What Improves a Minibinder Against a DUF3347 Domain Protein

The target is the DUF3347 domain-containing protein from a Bdellovibrionales bacterium, with this sequence: MNFAALIFLPFIFIFSQPIEARISSKRIELTPAIRNELNLILQNTNQLHSACINDDEGSIEKATEKVINSLKRATKNSSMAQVQATHLVKILSAALEKLEVSQNYSGQKRRDSLLEAFKDLVQIAQVYKLEKYNIFFCNKDKALWLQKSSMPKNPINPKKFGKCGRLVQ

The 80-residue minibinder that serves as the first reference reads: SVNFPSGGGPATPEEQKQVLELLTERAEFLIEQFELTEEQAKKLFDLLESEFEKAIENGESAFNAYVSILNEVKSFVFNQ

Computed backbone of the complex, before any changes:
Amino acid sequence: MNFAALIFLPFIFIFSQPIEARISSKRIELTPAIRNELNLILQNTNQLHSACINDDEGSIEKATEKVINSLKRATKNSSMAQVQATHLVKILSAALEKLEVSQNYSGQKRRDSLLEAFKDLVQIAQVYKLEKYNIFFCNKDKALWLQKSSMPKNPINPKKFGKCGRLVQ
Amino acid sequence: SVNFPSGGGPATPEEQKQVLELLTERAEFLIEQFELTEEQAKKLFDLLESEFEKAIENGESAFNAYVSILNEVKSFVFNQ
């Protein structure tokens, strides 16, 4: 490679990058305090995913409460920050409300209600620069969720569509 | 690899172009990934255009415009 090729390589590399790599570099930075709060929400959401897969209603209820509590704290702390406060607080509040509604149900109705909250939680995980989670979409039931592990396990319809999930970035 | 400094003043014309290009690329990617219909895609771009015009009218910084509109776009897509 000659010196002229070295000068142009970074420029060519930028334009030839896959869209997925370019998009991942555009996630929104947060202060460490808010980032830590949101990372806790995602960690609790991953525990809720595992509870849904294990199909234990008591565990699902308990894991949901942990996500609710972390959402309440993060909503309070984010409302004190001027930058990004409006849209982040809106998403956190929406997820919180939907999780609280889900606690009125059990069985499949609870899971369908949890899906509405998972949509907001996935949005948080994809917009902001946070700990990495796998985001899966099942086009058969339109389920959207996050999980830490790489093998998709559908928490909404685990019996009918358990292995359905395409990685979304 | 575009970075918008937080707390900046109103987006410059160049920043506005960059924001629109990034949001358009993201919207196109989301349409494909979530298999939106042509009608849904049209509604998504109408939403994007409307939110972008509002952000410019309000003198939003590039950072605030990008974050706000990206959130609206993703919310629309995820609730289809």

Every structure and every binding outcome discussed here is computed from models of the two proteins together; none is measured.

Problem: Take the reference and introduce E72Q and F78V, both on helix 3. Which label fits the pair: beneficial, detrimental or neutral?

Solution: Detrimental, and by a large predicted margin. In the reference, F78 packs against target K119, V122, Q123 and L144, while E72 only grazes K90. The double mutant has no reliable modelled placement, so its new contacts can't be read. Valine is smaller than phenylalanine and has no ring, which probably costs packing, but the two mutations aren't separated. The reference stays.

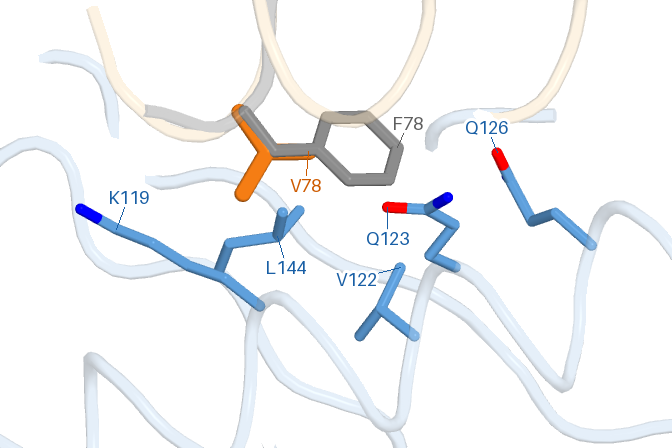
Close-up of F78V, with the old side chain in gray, the new one in orange and target residues K119, V122, Q123 and L144 among those in blue. Here and below, any dashes link polar atoms that lie close in one sampled model; the text counts only contacts that most of the models share.

Problem: Now F78R alone, on the same reference. Can you tell whether binding gets better or worse?

Solution: Much worse, according to the prediction. The ring of F78 lies against the nonpolar target residues V122 and L144 as well as K119 and Q123. Arginine is long and charged, and it likely gives up that nonpolar packing. Again the model settles on no dependable pose, so this is inferred from what the phenylalanine was doing. The reference is unchanged.

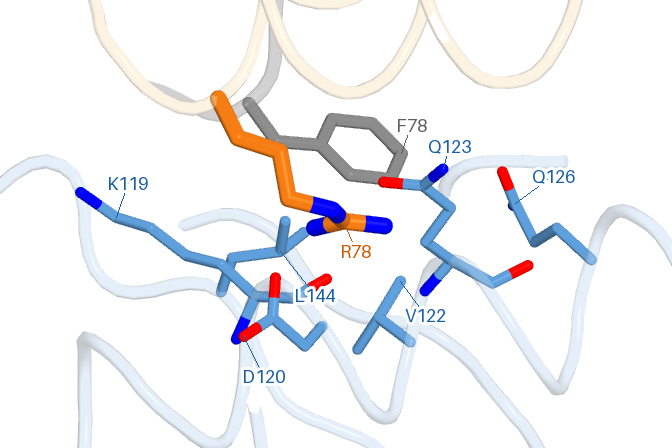
Close-up of F78R, with target residues K119, D120, V122, Q123 and L144 drawn.

Problem: Suppose the reference acquires S1N, in the loop at the start of the chain, and E35L, in the loop after helix 1. Which way would binding move?

Solution: Probably nowhere; the prediction is flat. Residue 1 lightly touches target S25 and K26 before and after. E35 forms a salt bridge with target R166, and L35 has no charge to keep it, leaving only a glancing contact. That the outcome holds suggests this charge pair contributes little here. The reference stays.

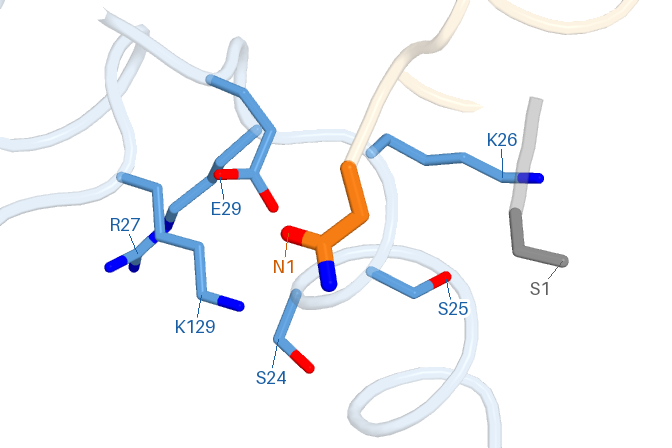
Close-up of S1N, with target residues S25, K26 and E29 among those drawn.

Problem: A colleague thinks that L22R, on helix 1, makes the binder bind more poorly than the reference. Is that so?

Solution: Yes, your colleague is right as far as the prediction goes, and the drop is large. L22 packs on target K26, with target R22 also in the neighborhood. Arginine brings a positive charge to a patch that is already positive, so repulsion is a likely reason. The mutant has no trustworthy pose to confirm it. The reference stays.

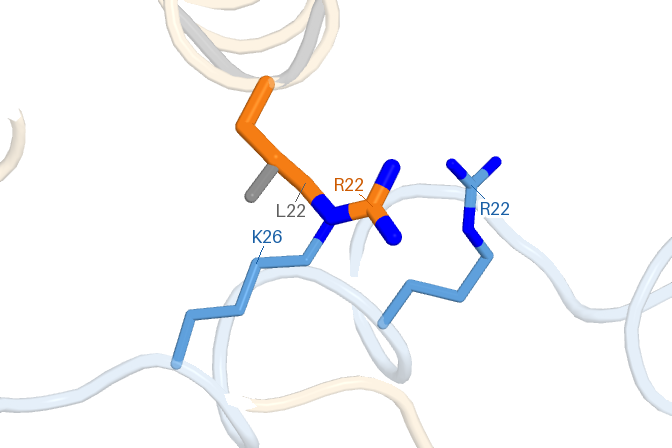
Close-up of L22R, with target residues R22 and K26 drawn.

Problem: L70A and E72F both fall on helix 3. Do they leave the binder's affinity intact?

Solution: No, predicted affinity drops sharply. L70 packs on target V127, and alanine is too small to fill the same space. E72 has only a slight contact with target K90, and phenylalanine there replaces a charge with a bulky ring. The lost leucine packing may well matter, but the mutations come together and the modelled pose is unreliable. The reference stays.

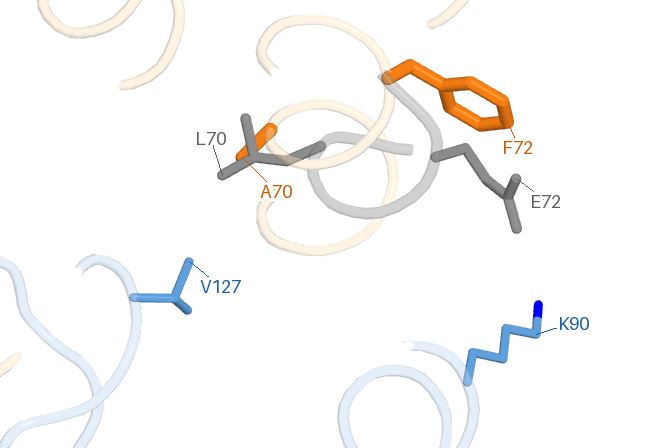
Close-up of L70A and E72F, with target residues K90 and V127 drawn.

Problem: K43E reverses a charge on helix 2. Is it beneficial, detrimental or neutral?

Solution: Neutral, by prediction. Neither K43 nor E43 has a lasting contact with the target, so the swap probably has little to act on. The model does drop the packing of F78 on target K119, but that small shift comes with no change in the outcome. The reference remains as it was.

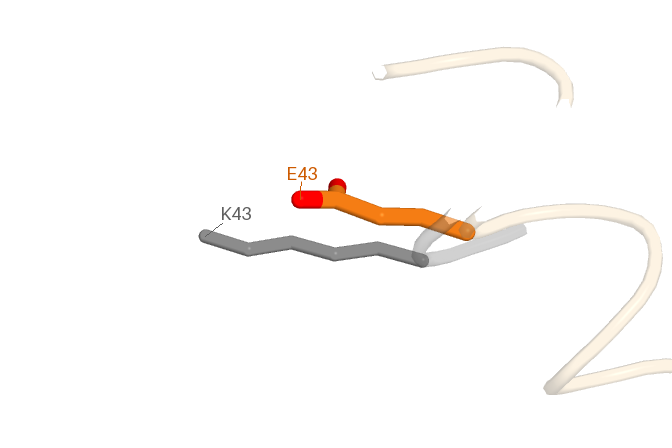
Close-up of K43E, where no target residue is close enough to be drawn.

Problem: L22Q on helix 1 is combined with Y66F on helix 3. Does binding get better or worse?

Solution: Worse, most likely, though the predicted loss is plain rather than large. L22 packs on target K26 and Y66 on target I28. Glutamine is polar where leucine offered a greasy surface, while phenylalanine keeps the ring of tyrosine and loses its hydroxyl. Either change could be responsible, and without a confident pose the contacts can't decide. The reference stays.

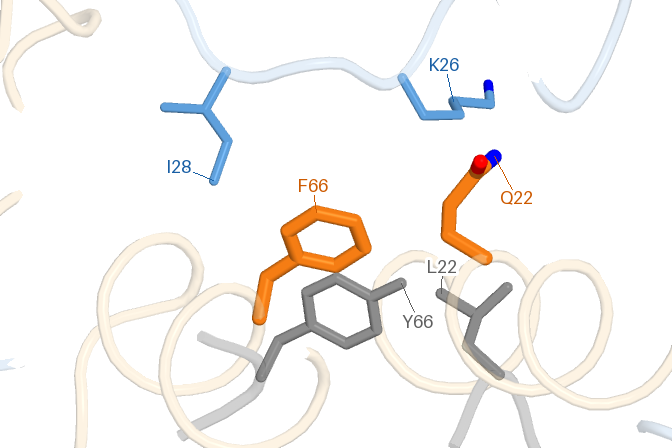
Close-up of L22Q and Y66F, with target residues K26 and I28 drawn.

Problem: Imagine the reference with F29M and Q33I on helix 1 and S75N on helix 3. In which direction does binding go?

Solution: Downward, and far, in the prediction. F29 packs on target I19, E20, I23 and Q169, and methionine has no ring to replace it. Q33 bonds to target R166 through its backbone, so changing its side chain need not remove that bond directly. S75 merely brushes Q123. With three mutations and no reliable pose, the blame can't be assigned. The reference stays.

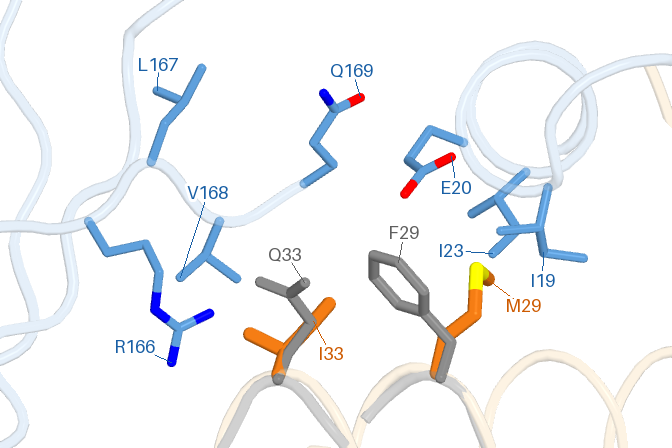
Close-up of F29M and Q33I, with target residues I19, I23, R166 and Q169 among those drawn.

Problem: Is a colleague correct that F78M binds the target more poorly than the reference?

Solution: Yes, most likely, and much more poorly. Methionine is nonpolar like phenylalanine, but flexible and without a ring. The predicted loss suggests that greasiness alone isn't enough against target K119, V122, Q123 and L144, and that the aromatic shape counts in this reference. No dependable pose shows where M78 would sit. The reference stays.

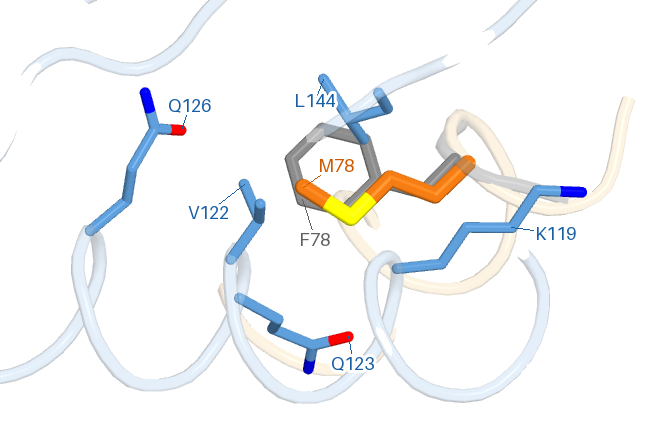
Close-up of F78M, with target residues K119, V122, Q123 and L144 among those drawn.

Problem: L22W and Q33W put two tryptophans on helix 1. Does affinity remain intact?

Solution: No, it falls steeply in the prediction. L22 packs on target K26, and Q33 makes a backbone hydrogen bond to target R166. Two large rings may be more than the space beside the target can take, but the mutant has no settled pose and the pair isn't split, so neither tryptophan can be singled out. The reference stays.

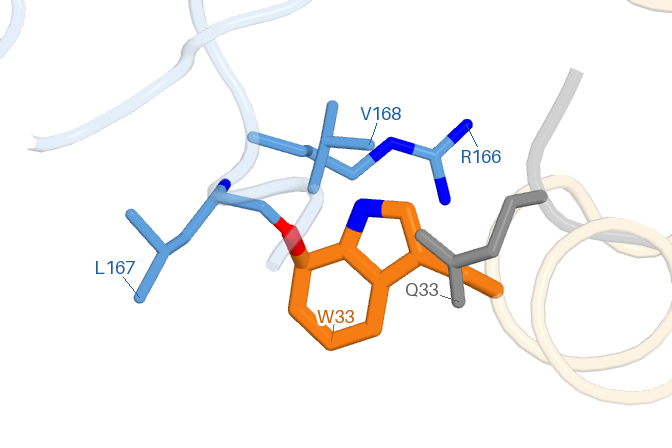
Close-up of Q33W, with target residues R166, L167 and V168 drawn.

Problem: F78W keeps an aromatic side chain at position 78. Beneficial, detrimental or neutral?

Solution: Detrimental, again with a large predicted loss. Tryptophan is aromatic and can pack, but it is bulkier than phenylalanine. The place between target K119, V122, Q123 and L144 is perhaps too tight for it, although the model offers no confident pose to check. The reference stays.

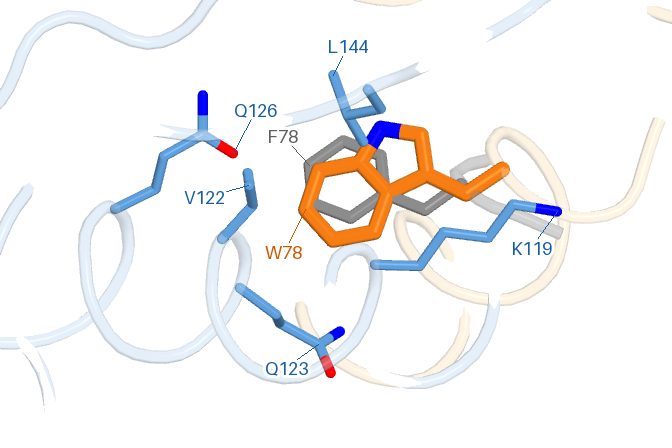
Close-up of F78W, with target residues K119, V122, Q123 and L144 among those drawn.

Problem: F29M on helix 1 joins N71H and F78Y on helix 3. Can you say whether binding improves or declines?

Solution: It improves, by a large predicted margin. Y78 keeps all the packing of F78 and adds a hydrogen bond to target Q126, plus one from its backbone to K119. H71 still packs on target I91 and bonds to Q123. M29 keeps only the contact with Q169. A ring with a hydroxyl suits this mixed patch, a likely part of the gain, but the three mutations aren't tested apart. All three enter the new reference.

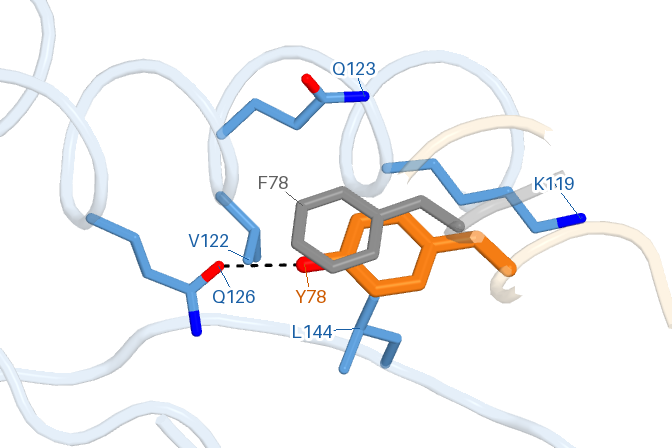
Close-up of F78Y, with target residues K119, V122, Q123, Q126 and L144 drawn.

Problem: Let the new reference acquire K74L, on helix 3. Which direction does binding take?

Solution: Upward, and strongly, in the prediction. K74 packs on target Q123 and V127 and bonds to Q126; L74 is listed only against Q123. Elsewhere, E25 pairs with target R22 and M29 reaches I23, while Y78 loses its bond to Q126. The contact changes are mixed and don't fully explain the gain. One likely factor is that leucine, unlike lysine, has no charge to bury. As a single mutation, K74L earns the credit itself and is carried forward.

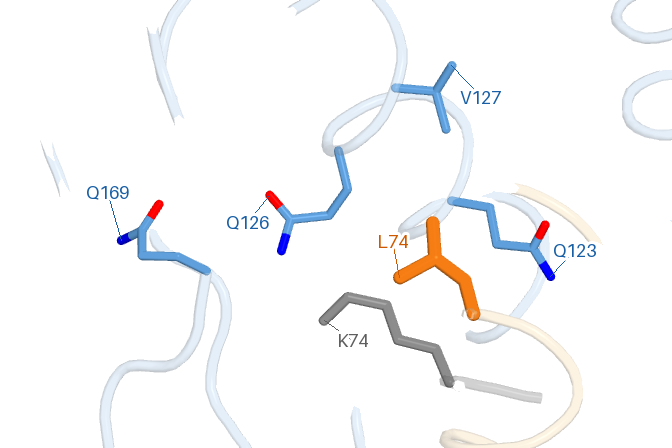
Close-up of K74L, with target residues Q123, Q126 and V127 among those drawn.

Problem: A colleague expects E28Y and I31H, both on helix 1, to bind more poorly than the reference. Is that right?

Solution: No, predicted binding is comparable. E28 and I31 have no steady contact with the target; Y28 just grazes target F11, and H31 finds nothing. Mutations so far from the working contacts probably have little to gain or lose. Q33 and Y78 each recover a hydrogen bond, without a visible benefit. The reference stays.

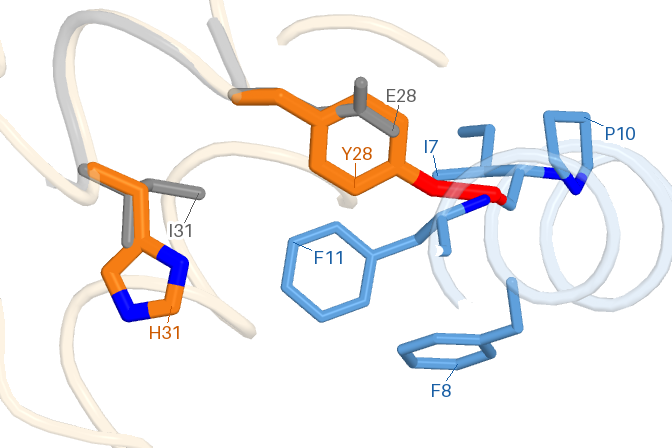
Close-up of E28Y and I31H, with target residues F8, P10 and F11 among those drawn.

Problem: K43E returns, now with Y78R. Is the affinity of the reference left intact?

Solution: No, it is predicted to increase, plainly though not hugely. Y78 packs on target K119, V122, Q123 and L144. R78 gives up V122 and L144 but forms a salt bridge with target D120 and hydrogen bonds to Q123 and the backbone of K119. That opposite charge is a likely reason, despite target K98 lying close with a like charge. E43 still touches nothing, so R78 is the likelier source, though the pair isn't split here. Both are carried forward.

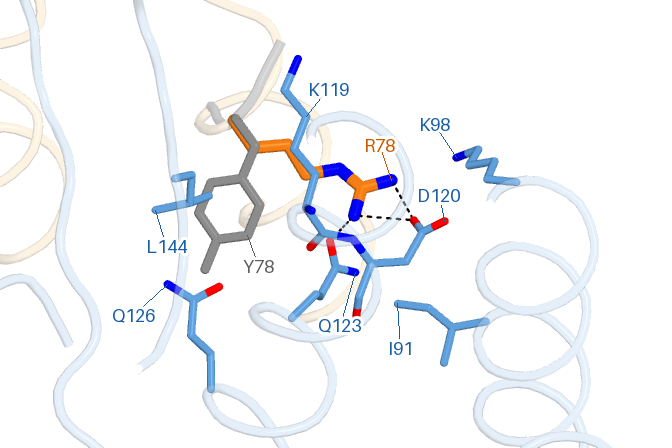
Close-up of Y78R, with target residues K98, K119, D120 and Q123 among those drawn.

Problem: V2Q in the first loop is paired with L22W on helix 1. Which label applies: beneficial, detrimental or neutral?

Solution: Neutral, by prediction. V2 packs on target K26, and Q2 makes only light contact there and with E29. W22 packs on K26 just as L22 did, so one nonpolar side chain probably stands in for another. Hydrogen bonds from S1 to target S25 and from Q33 to R166 disappear, yet the outcome holds. The reference stays.

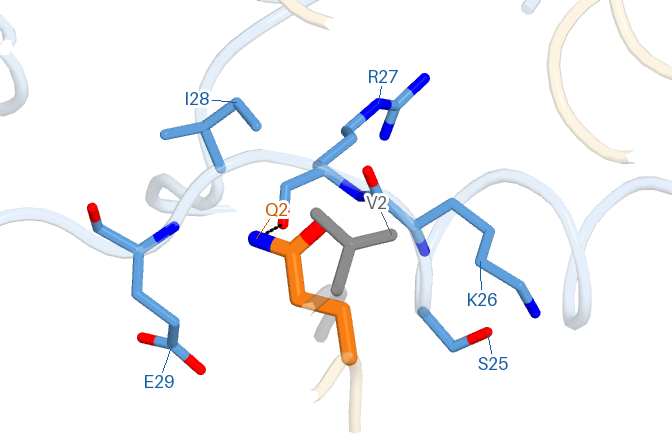
Close-up of V2Q, with target residues S25, K26 and E29 among those drawn.

Problem: E25Q on helix 1 comes with L74N on helix 3. Better or worse binding?

Solution: Much worse, most likely. E25 forms salt bridges with target R22 and K26, and glutamine has no charge to hold them. L74 packs on target Q123 and Q126, and asparagine is smaller and polar. Both losses are plausible causes, but they arrive together and without a reliable pose. The reference stays.

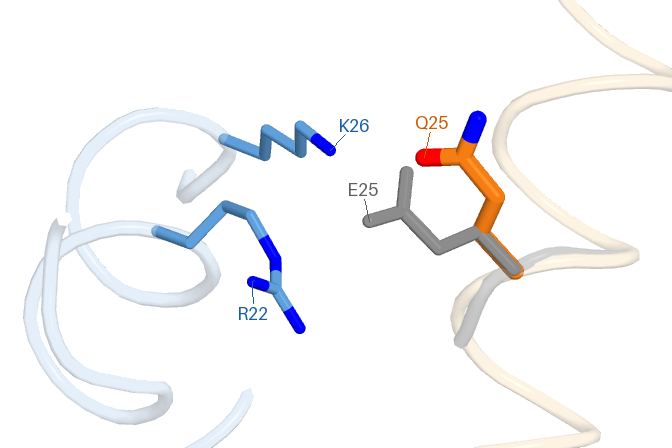
Close-up of E25Q, with target residues R22 and K26 drawn.

Problem: Suppose the reference takes on F63L and L70E, both on helix 3. Where does binding head?

Solution: Downward, by a large predicted margin. L63 still packs on target I28 but loses Q84. E70 remains against V127, where a negative charge is a poor match for a nonpolar side chain, a probable reason for the loss. Contacts from S1, R26 and M29 also vanish. The two mutations aren't separated, and the reference stands.

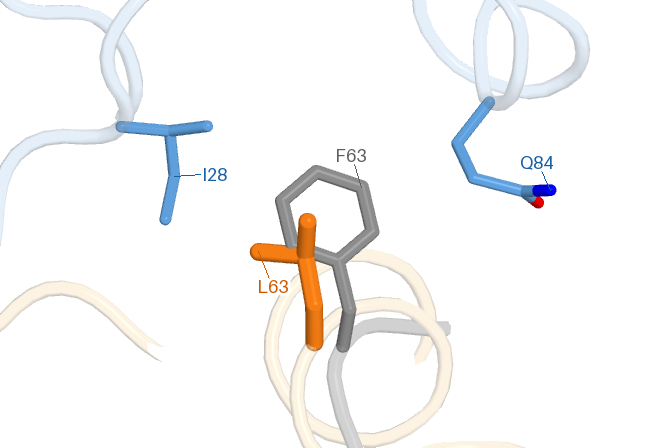
Close-up of F63L, with target residues I28 and Q84 drawn.

The best design overall is therefore the reference carrying F29M, K43E, N71H, K74L and F78R, predicted to bind far better than the starting binder: SVNFPSGGGPATPEEQKQVLELLTERAEMLIEQFELTEEQAKELFDLLESEFEKAIENGESAFNAYVSILHEVLSFVRNQ

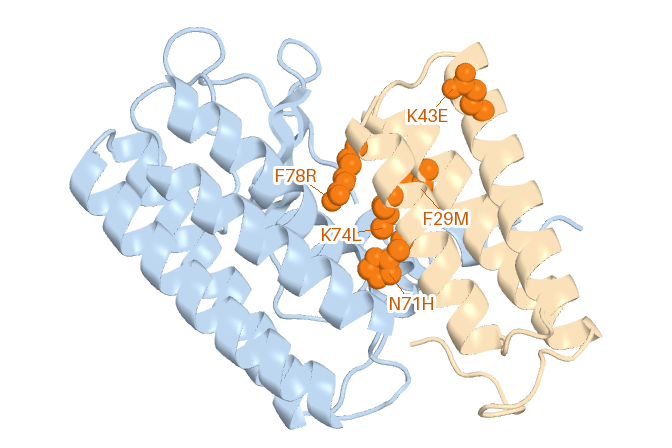
The whole final complex, with the target in pale blue, the binder in pale orange and the side chains that differ from the start as orange spheres.

What does this target want from a binder? The predictions favor two helices that share the work. On helix 1, position 22 needs a nonpolar side chain against target K26: leucine serves, tryptophan is tolerated in the later reference, and arginine is to be avoided. Position 25 favors a negative charge facing target R22 and K26, though its loss was tested only alongside L74N. F34, never varied, packs on target F137, L144 and V168.

On helix 3, F63, Y66 and V67 gather around target I28, and L70 covers V127. Leucine looks best kept at 70, since alanine and glutamate both accompany large losses, each with a partner mutation. Position 74 favors leucine over lysine, the clearest single lesson here. H71, beside target I91 and Q123, belongs to a successful trio but is untested alone.

Position 78 teaches caution. Arginine fails in the starting binder and does well later, facing target D120, so a side chain should be judged in its surroundings and retried when they change. Positions with little target contact, such as 28, 31 and 43, offer little leverage.